How can one antibody grip a helix bearing positively charged lysines, a strand with small nonpolar side chains, and a polar tail with acidic residues near its end? This site on a putative phage associated protein from Plesiomonas shigelloides presents all three side by side. Every structure and binding effect described here is computed, and none is measured.

Target: MSFQAMAEAVKAPLAGSNKLVLIMMAHCADDVGLCSVSQVSLSEVTGLSEKTIRSIISRLKKTGYLSVAKVGHSGKPTVYQLHLKQNTGSEEV

Starting antibody Fv: VH: QITLKESGPTLVKPTQTLTLTCTVSGFSLTDYSVNWIRQPPGKALEWLGVIFIDGGKFYNAAFMSRLTITKDNSKNQVVLTMNNMDPVDTATYYCARGNTRIPRFFFAYWGQGTLVTVSS VL: DIQMTQSPSSLSASVGDRVTITCKASQDVEDFLAWYQQKPGKAPKLLIYDASTRATGVPDRFSGSGYGTDFTFTISSLQPEDIATYFCQQFYIIQLTFGQGTKLEIK

Modelled complex:
Amino acid sequence: MSFQAMAEAVKAPLAGSNKLVLIMMAHCADDVGLCSVSQVSLSEVTGLSEKTIRSIISRLKKTGYLSVAKVGHSGKPTVYQLHLKQNTGSEEV
Amino acid sequence: QITLKESGPTLVKPTQTLTLTCTVSGFSLTDYSVNWIRQPPGKALEWLGVIFIDGGKFYNAAFMSRLTITKDNSKNQVVLTMNNMDPVDTATYYCARGNTRIPRFFFAYWGQGTLVTVSS
Amino acid sequence: DIQMTQSPSSLSASVGDRVTITCKASQDVEDFLAWYQQKPGKAPKLLIYDASTRATGVPDRFSGSGYGTDFTFTISSLQPEDIATYFCQQFYIIQLTFGQGTKLEIK
Repeated sequence: MSFQAMAEAVKAPLAGSNKLVLIMMAHCADDVGLCSVSQVSLSEVTGLSEKTIRSIISRLKKTGYLSVAKVGHSGKPTVYQLHLKQNTGSEEV
Repeated sequence: QITLKESGPTLVKPTQTLTLTCTVSGFSLTDYSVNWIRQPPGKALEWLGVIFIDGGKFYNAAFMSRLTITKDNSKNQVVLTMNNMDPVDTATYYCARGNTRIPRFFFAYWGQGTLVTVSS
Repeated sequence: DIQMTQSPSSLSASVGDRVTITCKASQDVEDFLAWYQQKPGKAPKLLIYDASTRATGVPDRFSGSGYGTDFTFTISSLQPEDIATYFCQQFYIIQLTFGQGTKLEIK
């Protein structure tokens, strides 16, 4: 399950730390693409600062690779819905 | 030309199941997600749910026990099914698509809407 | 859920006036905020997304600003065709929510 989600994340037209973070979130995702991983945990796994993780997550939200399913609160991280297959194609606005 | 058009019954009795079809043209359901949104007369819009390009779904928690969204990519149709209709479910029902393939959940393309009245 | 509160609920102004409508989110939505125009009997029309970006074909007199919880929508010089109801919408979380709307009338 997580290996299949990581394989889809690898295909995303992203580079550098953005792709790394997406791949790590895909690793933690469940069967329906929901990922409940803390920014602290992502920081530890990637070696990036928490500030950098927040910036990358913001970028991934704005480019549509993830959406917030549930906002985190004390003791519970934010839950993200990943959109791994929906980011293959041209954009227009 | 991008279009969405809602079709189905305009009058439903309480407890019955509503089925609405959104027929799309000018884009493929393999490329864009489609959302269902309703508006009770004189009230705010209420988002009902989305169906993604891969068939995954995300529903408004308030409706998820009685709501189903499905699609047929080859027929360009997205179908909303809502069980156990009540007079408070009277609303204009819209299907909508975002500006881009990226699912960012703001909507440039809307159907014209169909008013569904729930009454005896 | 994130509740969206608009003010005022209705507004009357003259052609040429500057019109300001506010939208407040019950929690931080960053700049994940859109504004719509809706005329009677019609579907909503997207005007602004990402708090301040005009959608394609939207006249320059429409603008938006804000970040976090407090957002402002402005019509710099009101035109007769701007009679409508205006809504904000957060898209920070997938559980999308809309403001109740501001009905704009011309004096």

The prefixes H: and L: mark the binder's heavy and light chains, and residues without a prefix belong to the target. Numbering is sequential along each chain, following no antibody scheme.

Would mutating H:aspartate 54 to tyrosine and L:tyrosine 92 to isoleucine be a step backward? Yes, predicted binding worsens greatly. In the starting design, L:Tyr92 lies against Val71 and H:Asp54 grazes Lys85. The mutant cannot be placed reliably on the target, so either the lost ring or the loss of an acid near a lysine could be responsible.

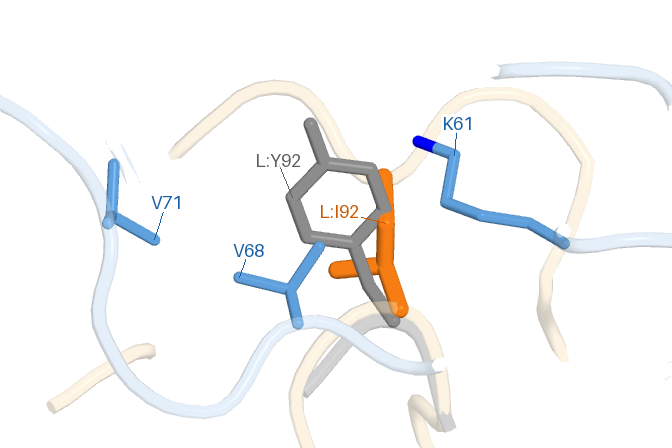
L:tyrosine 92 to isoleucine, with the old side chain gray, the new one orange, and target residues Lys61, Val68 and Val71 blue. These views use one predicted model apiece and draw its polar contacts as dashes; only those that persist from model to model count as bonds in the text.

Tighter or looser binding after changing H:arginine 104 to glutamine and L:tyrosine 92 to isoleucine? Far looser, by prediction. H:Arg104 originally rests on Lys62 and hydrogen-bonds to its backbone, while the mutant has no dependable bound structure. The recurrence of L:Ile92 casts suspicion on that branched side chain without isolating its effect.

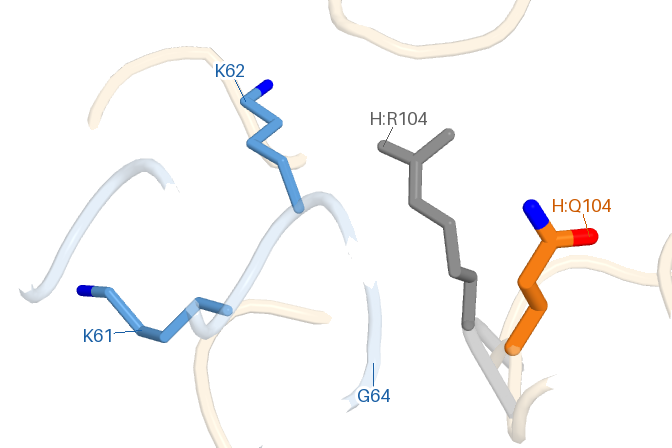
H:arginine 104 to glutamine, beside Lys61, Lys62 and Gly64.

Could changing H:aspartate 54 to leucine and L:isoleucine 93 to phenylalanine give a tighter hold? No, a much looser one is expected. L:Ile93 sits against Val68 on the strand, where a ring may be too bulky. With no trustworthy model of this complex, losing H:Asp54 remains just as plausible a cause.

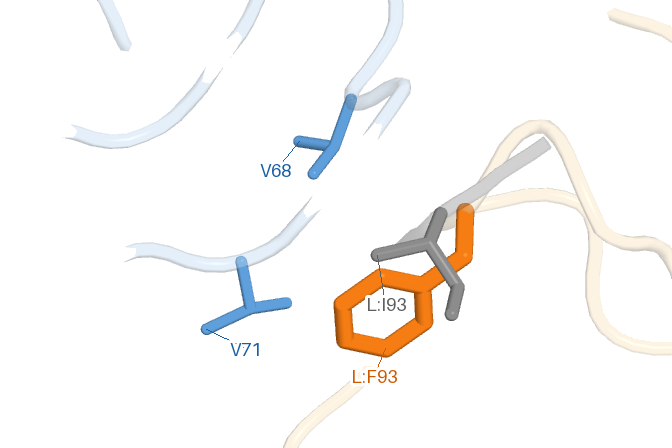
L:isoleucine 93 to phenylalanine, beside Val68 and Val71.

Suppose we change H:threonine 100 to tyrosine and H:isoleucine 102 to lysine. Would this be a poorer binder? No, it is predicted to be about as good. In CDR-H3, H:Tyr100 gives up threonine's contacts with Glu91 and Glu92, and contacts elsewhere with Gln86 and Val93 disappear. H:Lys102 keeps Gly64 and trades Thr63 for Tyr65 and His83. Either these gains compensate or the tail's tip contributes little.

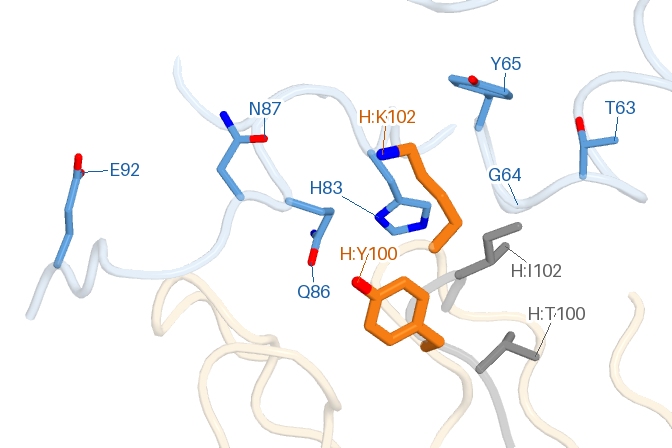
H:threonine 100 to tyrosine and H:isoleucine 102 to lysine, with Gly64, Tyr65, His83 and Glu92.

If we switch H:arginine 104 to isoleucine and L:threonine 56 to tryptophan, does the binder hold on any differently? Not really, according to the prediction. The old hydrogen bonds to the backbones of Lys62 and Val93, respectively, vanish. H:Ile104 only brushes Lys62, and L:Trp56 finds no lasting partner. Both bonds seem dispensable, though new packing of L:Ile94 against Val68 may offset their loss.

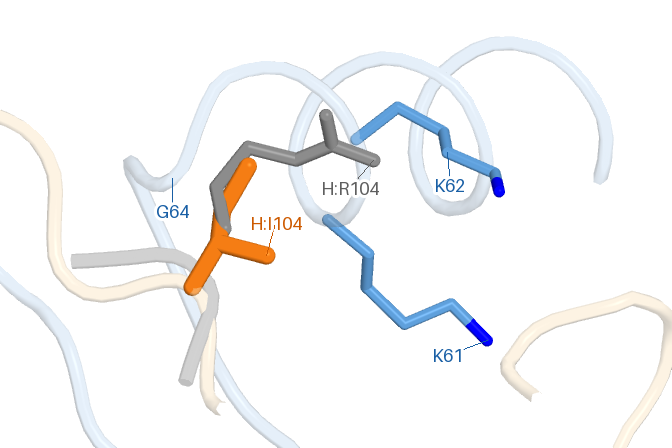
H:arginine 104 to isoleucine, beside Lys61, Lys62 and Gly64.

Would mutating H:phenylalanine 105 to tyrosine and L:glutamate 30 to valine set the binder back? Yes, computed binding worsens sharply. H:Phe105 contacts His83, and L:Glu30 forms a salt bridge with Lys61. Valine cannot pair with that charge, a plausible cause, but no credible complex emerges to rule out trouble from the added hydroxyl.

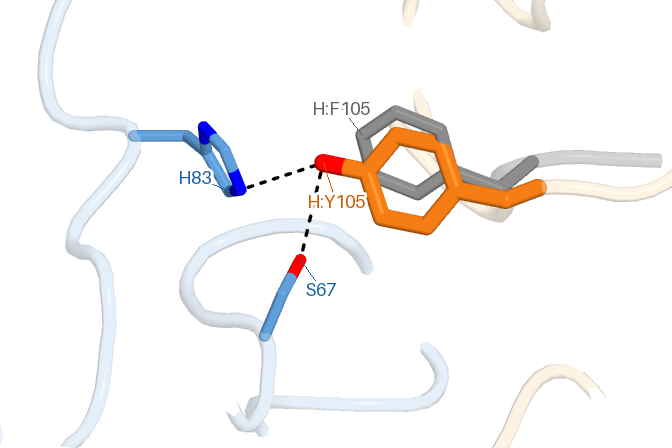
H:phenylalanine 105 to tyrosine, beside Ser67 and His83.

Tighter or looser after changing H:glycine 56 to isoleucine and H:isoleucine 102 to valine? Tighter, by prediction, and this becomes the best design so far. Where glycine makes no stable contact, H:Ile56 reaches from CDR-H2 to Gln81, while the smaller H:Val102 retains Thr63 and Gly64. H:Phe58 also gains Gln81, H:Arg101 meets Asn87, and L:Ile94 settles against Val68. Broader packing probably helps, though neither mutation can claim the credit alone.

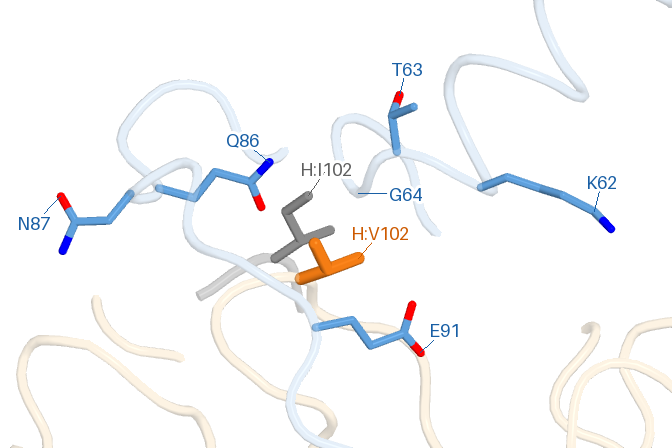
H:isoleucine 102 to valine, beside Thr63 and Gly64.

Could changing H:valine 102 to tyrosine and H:proline 103 to threonine tighten the hold? No, the modelled hold is far looser. The original pair covers Thr63, Gly64 and His83, whereas the mutant finds no convincing placement. A bulky ring might crowd this patch, or removing proline might relax a useful bend in CDR-H3.

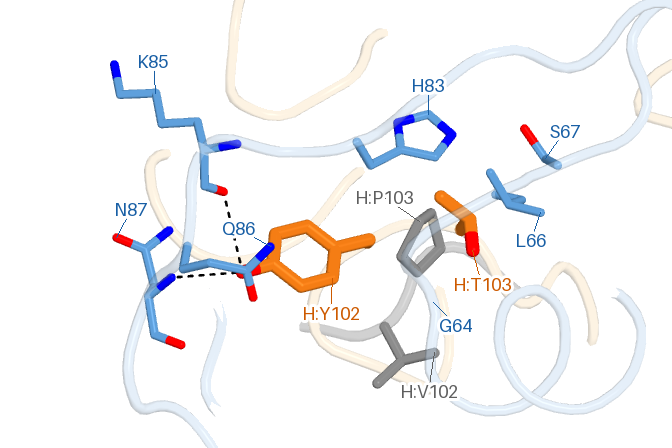
H:valine 102 to tyrosine and H:proline 103 to threonine, with Gly64, His83 and Gln86.

Suppose we mutate H:phenylalanine 58 to histidine and H:arginine 101 to proline. Would the binder be poorer? No, it is predicted to be better, and both mutations carry forward. H:His58 replaces packing against Ala69 and Gln81 with a hydrogen bond to Gln81, whose amide suits a polar ring. H:Pro101 surrenders arginine's packing with Asn87 and Gly89 and merely skims Asn87. The new bond, a stiffer loop, or both could explain the gain.

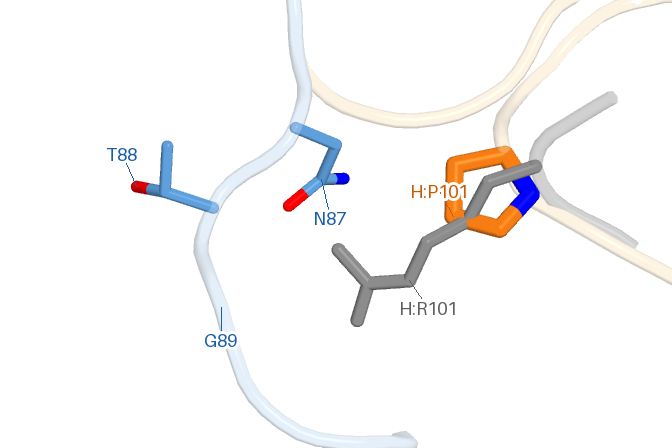
H:arginine 101 to proline, beside Asn87, Thr88 and Gly89.

If we switch H:tyrosine 32 to phenylalanine and L:aspartate 50 to tyrosine, does the hold change? Not really; predicted binding matches the best design so far. L:Tyr50 leans on Lys62, which the aspartate scarcely reaches, but H:Arg104 loses its packing there, suggesting an even trade. Neither ring at H:32 engages the target steadily.

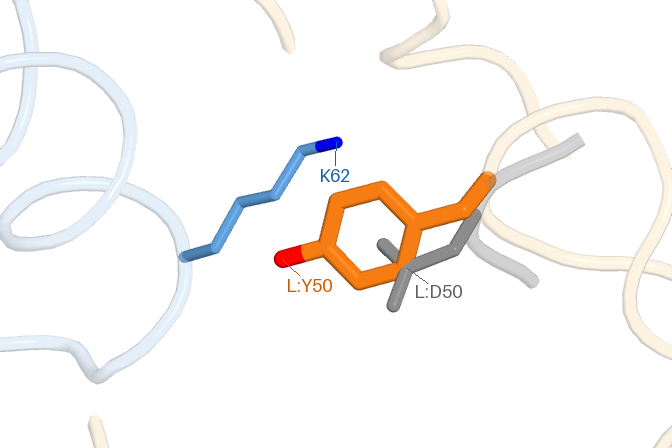
L:aspartate 50 to tyrosine, beside Lys62.

Would mutating L:aspartate 31 to threonine and L:isoleucine 94 to tyrosine be a step backward? Yes, a large one in predicted binding. L:Asp31 forms a salt bridge with Lys62. L:Ile94 nestles among Ser67, Val68, Ala69 and Gln81, with a backbone-to-backbone hydrogen bond to Val68. The mutant's position is unresolved, but threonine removes the charge and tyrosine could pry the backbones apart.

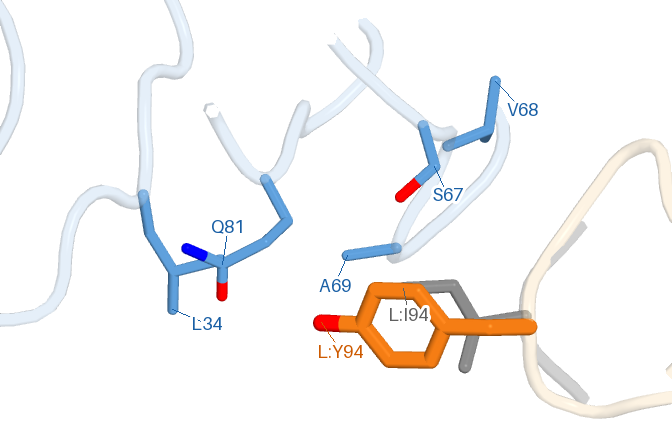
L:isoleucine 94 to tyrosine, with Ser67, Val68, Ala69 and Gln81.

Tighter or looser after changing H:phenylalanine 105 to serine and L:phenylalanine 91 to tyrosine? Neither, as computed. H:Phe105 by now only grazes Ser67, serine makes no stable contact, and neither ring at L:91 does either. H:Arg104 lets go of Lys62, while H:Pro101 gains Thr63 and Gly64 and H:Ile56 moves from Val32 to Gln81. These shifts may cancel out.

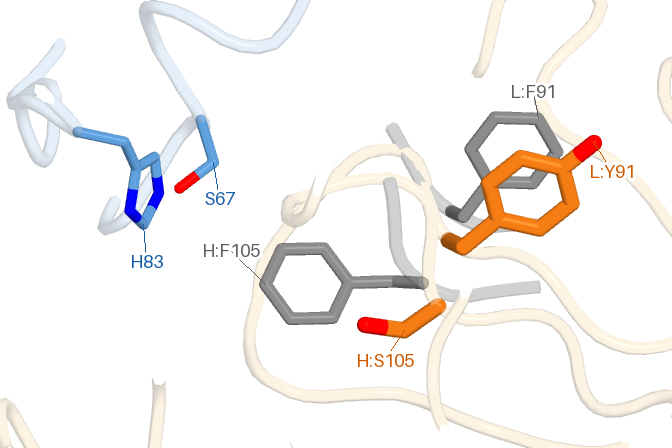
H:phenylalanine 105 to serine and L:phenylalanine 91 to tyrosine, with Ser67 and His83.

Could changing H:aspartate 31 to methionine, H:tyrosine 32 to lysine and H:proline 101 to serine give a tighter hold? No, the expected hold stays similar. H:Met31 loses aspartate's faint touch on Asn87, H:32 stays unengaged, and H:Ser101 only brushes Gln86 and Asn87. A salt bridge appears between H:Arg97 and Glu92, with no evident net benefit.

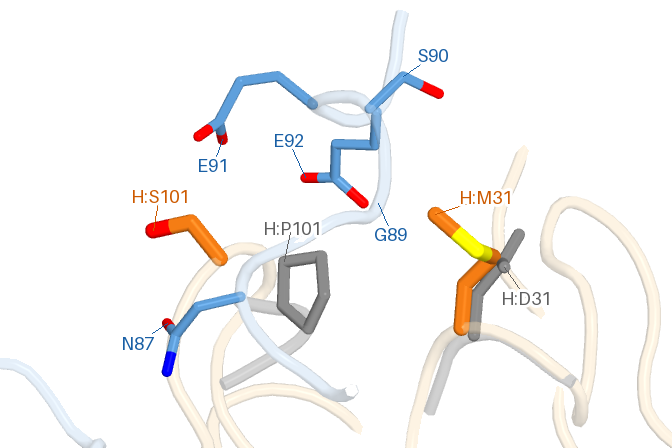
H:aspartate 31 to methionine and H:proline 101 to serine, with Asn87, Gly89 and Glu92.

Suppose we change H:isoleucine 56 to proline and L:phenylalanine 32 to leucine. Would this be a poorer binder? Yes, it is predicted to be poorer. L:Phe32 spans Lys61 and Lys62, but leucine reaches only Lys62. A flat ring probably covers the lysines' hydrocarbon stems better. However, H:Pro56 also exchanges Val32 for Gln81 and constrains CDR-H2, so it may share the blame.

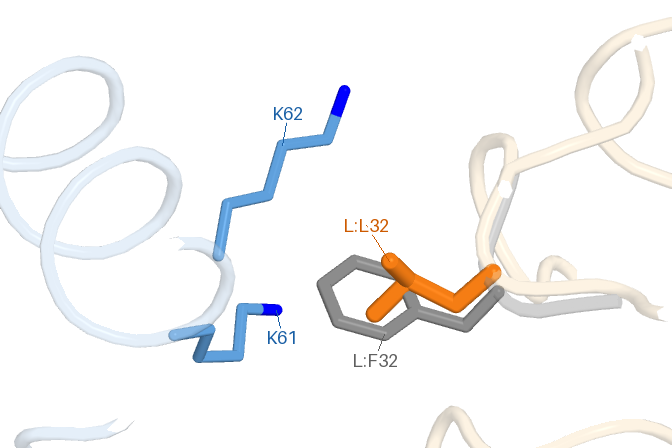
L:phenylalanine 32 to leucine, beside Lys61 and Lys62.

If we switch L:aspartate 31 to glutamate, L:phenylalanine 32 to threonine and L:tyrosine 92 to glycine, does the binder hold on differently? Yes, its predicted hold weakens. L:Glu31 keeps the charge yet loses the Lys62 salt bridge, L:Thr32 leaves both lysines, and L:Gly92 abandons Val71 for a glancing touch on Val68. New tail contacts with Gln86, Glu92 and Val93 apparently cannot make up for this.

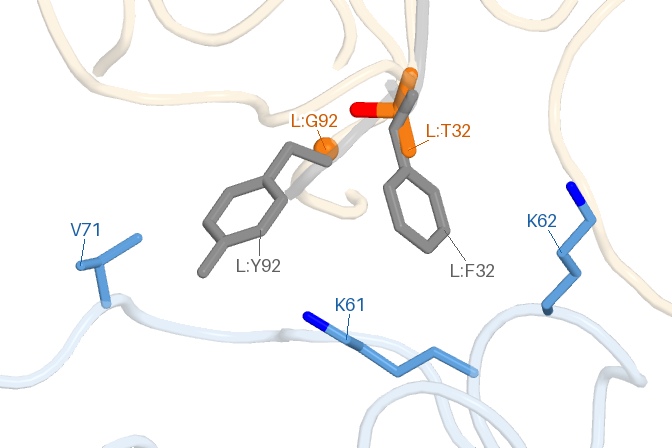
L:phenylalanine 32 to threonine and L:tyrosine 92 to glycine, with Lys61, Lys62 and Val71.

Would mutating H:aspartate 31 to arginine, L:phenylalanine 32 to tyrosine and L:isoleucine 93 to valine be a step backward? No, it is a predicted step forward, and all three are kept. Where aspartate hardly reaches Asn87, the longer H:Arg31 in CDR-H1 lies along Asn87 and Gly89 and hydrogen-bonds to the Gly89 backbone. L:Tyr32 still covers both lysines, L:Val93 retains Val68, and L:Asp50 gains a salt bridge with Lys62. The new polar contacts offer a likely explanation, though each mutation's share is unknown.

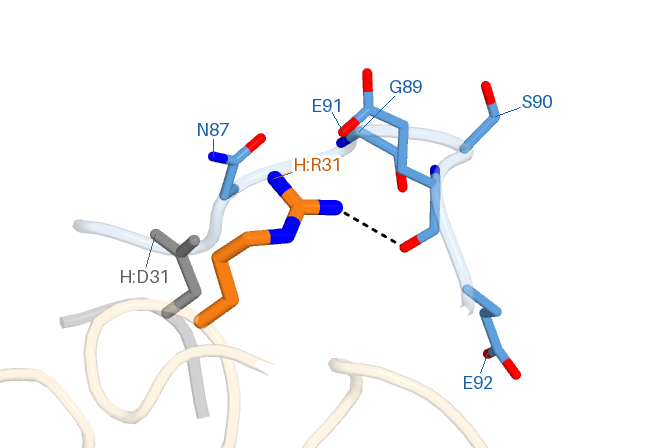
H:aspartate 31 to arginine, beside Asn87, Gly89 and Ser90.

Tighter or looser after changing H:serine 33 to threonine and H:isoleucine 53 to valine? Neither, in the prediction. H:Val53 trades a slight touch on Lys85 for packing against Gln86, which H:Thr33 now brushes and the H:Pro101 backbone hydrogen-bonds. The contacts do not explain why no gain follows.

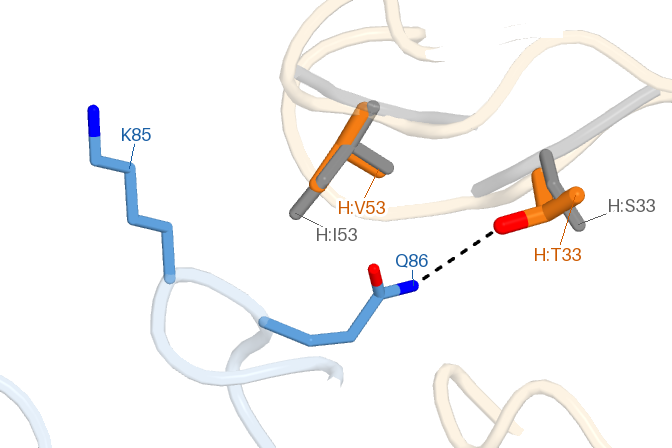
H:serine 33 to threonine and H:isoleucine 53 to valine, with Lys85 and Gln86.

Could changing H:isoleucine 53 to valine and L:leucine 96 to valine tighten the hold? No, the computed hold stays similar. H:Val53 loses the marginal Lys85 contact, and L:96 has no steady target partner before or after. Trimming these side chains seems to cost little.

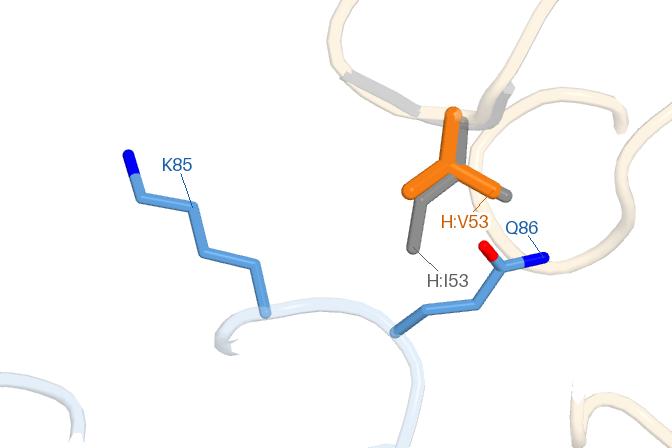
H:isoleucine 53 to valine, beside Lys85 and Gln86.

The best design overall carries H:Arg31, H:Ile56, H:His58, H:Pro101, H:Val102, L:Tyr32 and L:Val93. It is predicted to bind far better than the starting antibody, and its interface is modelled with confidence.

Final design: VH: QITLKESGPTLVKPTQTLTLTCTVSGFSLTRYSVNWIRQPPGKALEWLGVIFIDGIKHYNAAFMSRLTITKDNSKNQVVLTMNNMDPVDTATYYCARGNTPVPRFFFAYWGQGTLVTVSS VL: DIQMTQSPSSLSASVGDRVTITCKASQDVEDYLAWYQQKPGKAPKLLIYDASTRATGVPDRFSGSGYGTDFTFTISSLQPEDIATYFCQQFYVIQLTFGQGTKLEIK

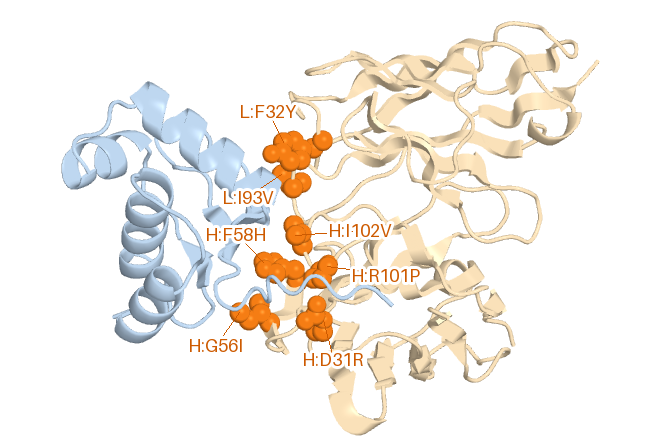
The final complex, with the target pale blue, the binder pale orange, and side chains that differ from the start as orange spheres.

At the target's helix, the predictions favor meeting Lys61 and Lys62 with both charge and surface: L:Glu30, L:Asp31 and L:Asp50 for their tips, and an aromatic ring at L:32 for their stems. Of these, L:Asp50 appears replaceable. Along the strand, they favor L:Tyr92 against Val71 and compact branched side chains at L:93 and L:94, with the backbone bond to Val68 intact.

On the heavy chain, the favored design keeps H:Phe52 and H:Pro103 against His83. It adds a nonpolar side chain at H:56, a hydrogen-bonding ring at H:58 for Gln81, and a long donor at H:31 for the Gly89 backbone, although each arrives alongside other mutations.

With the same caution, the predictions argue against removing the acids at L:30, L:31 or H:54, losing the rings at L:32 or L:92, placing large aromatics at L:93 or L:94, and pairing a ring at H:102 with the loss of H:Pro103. Contacts with the far end of the tail look like a poor substitute for a close fit to the helix and strand.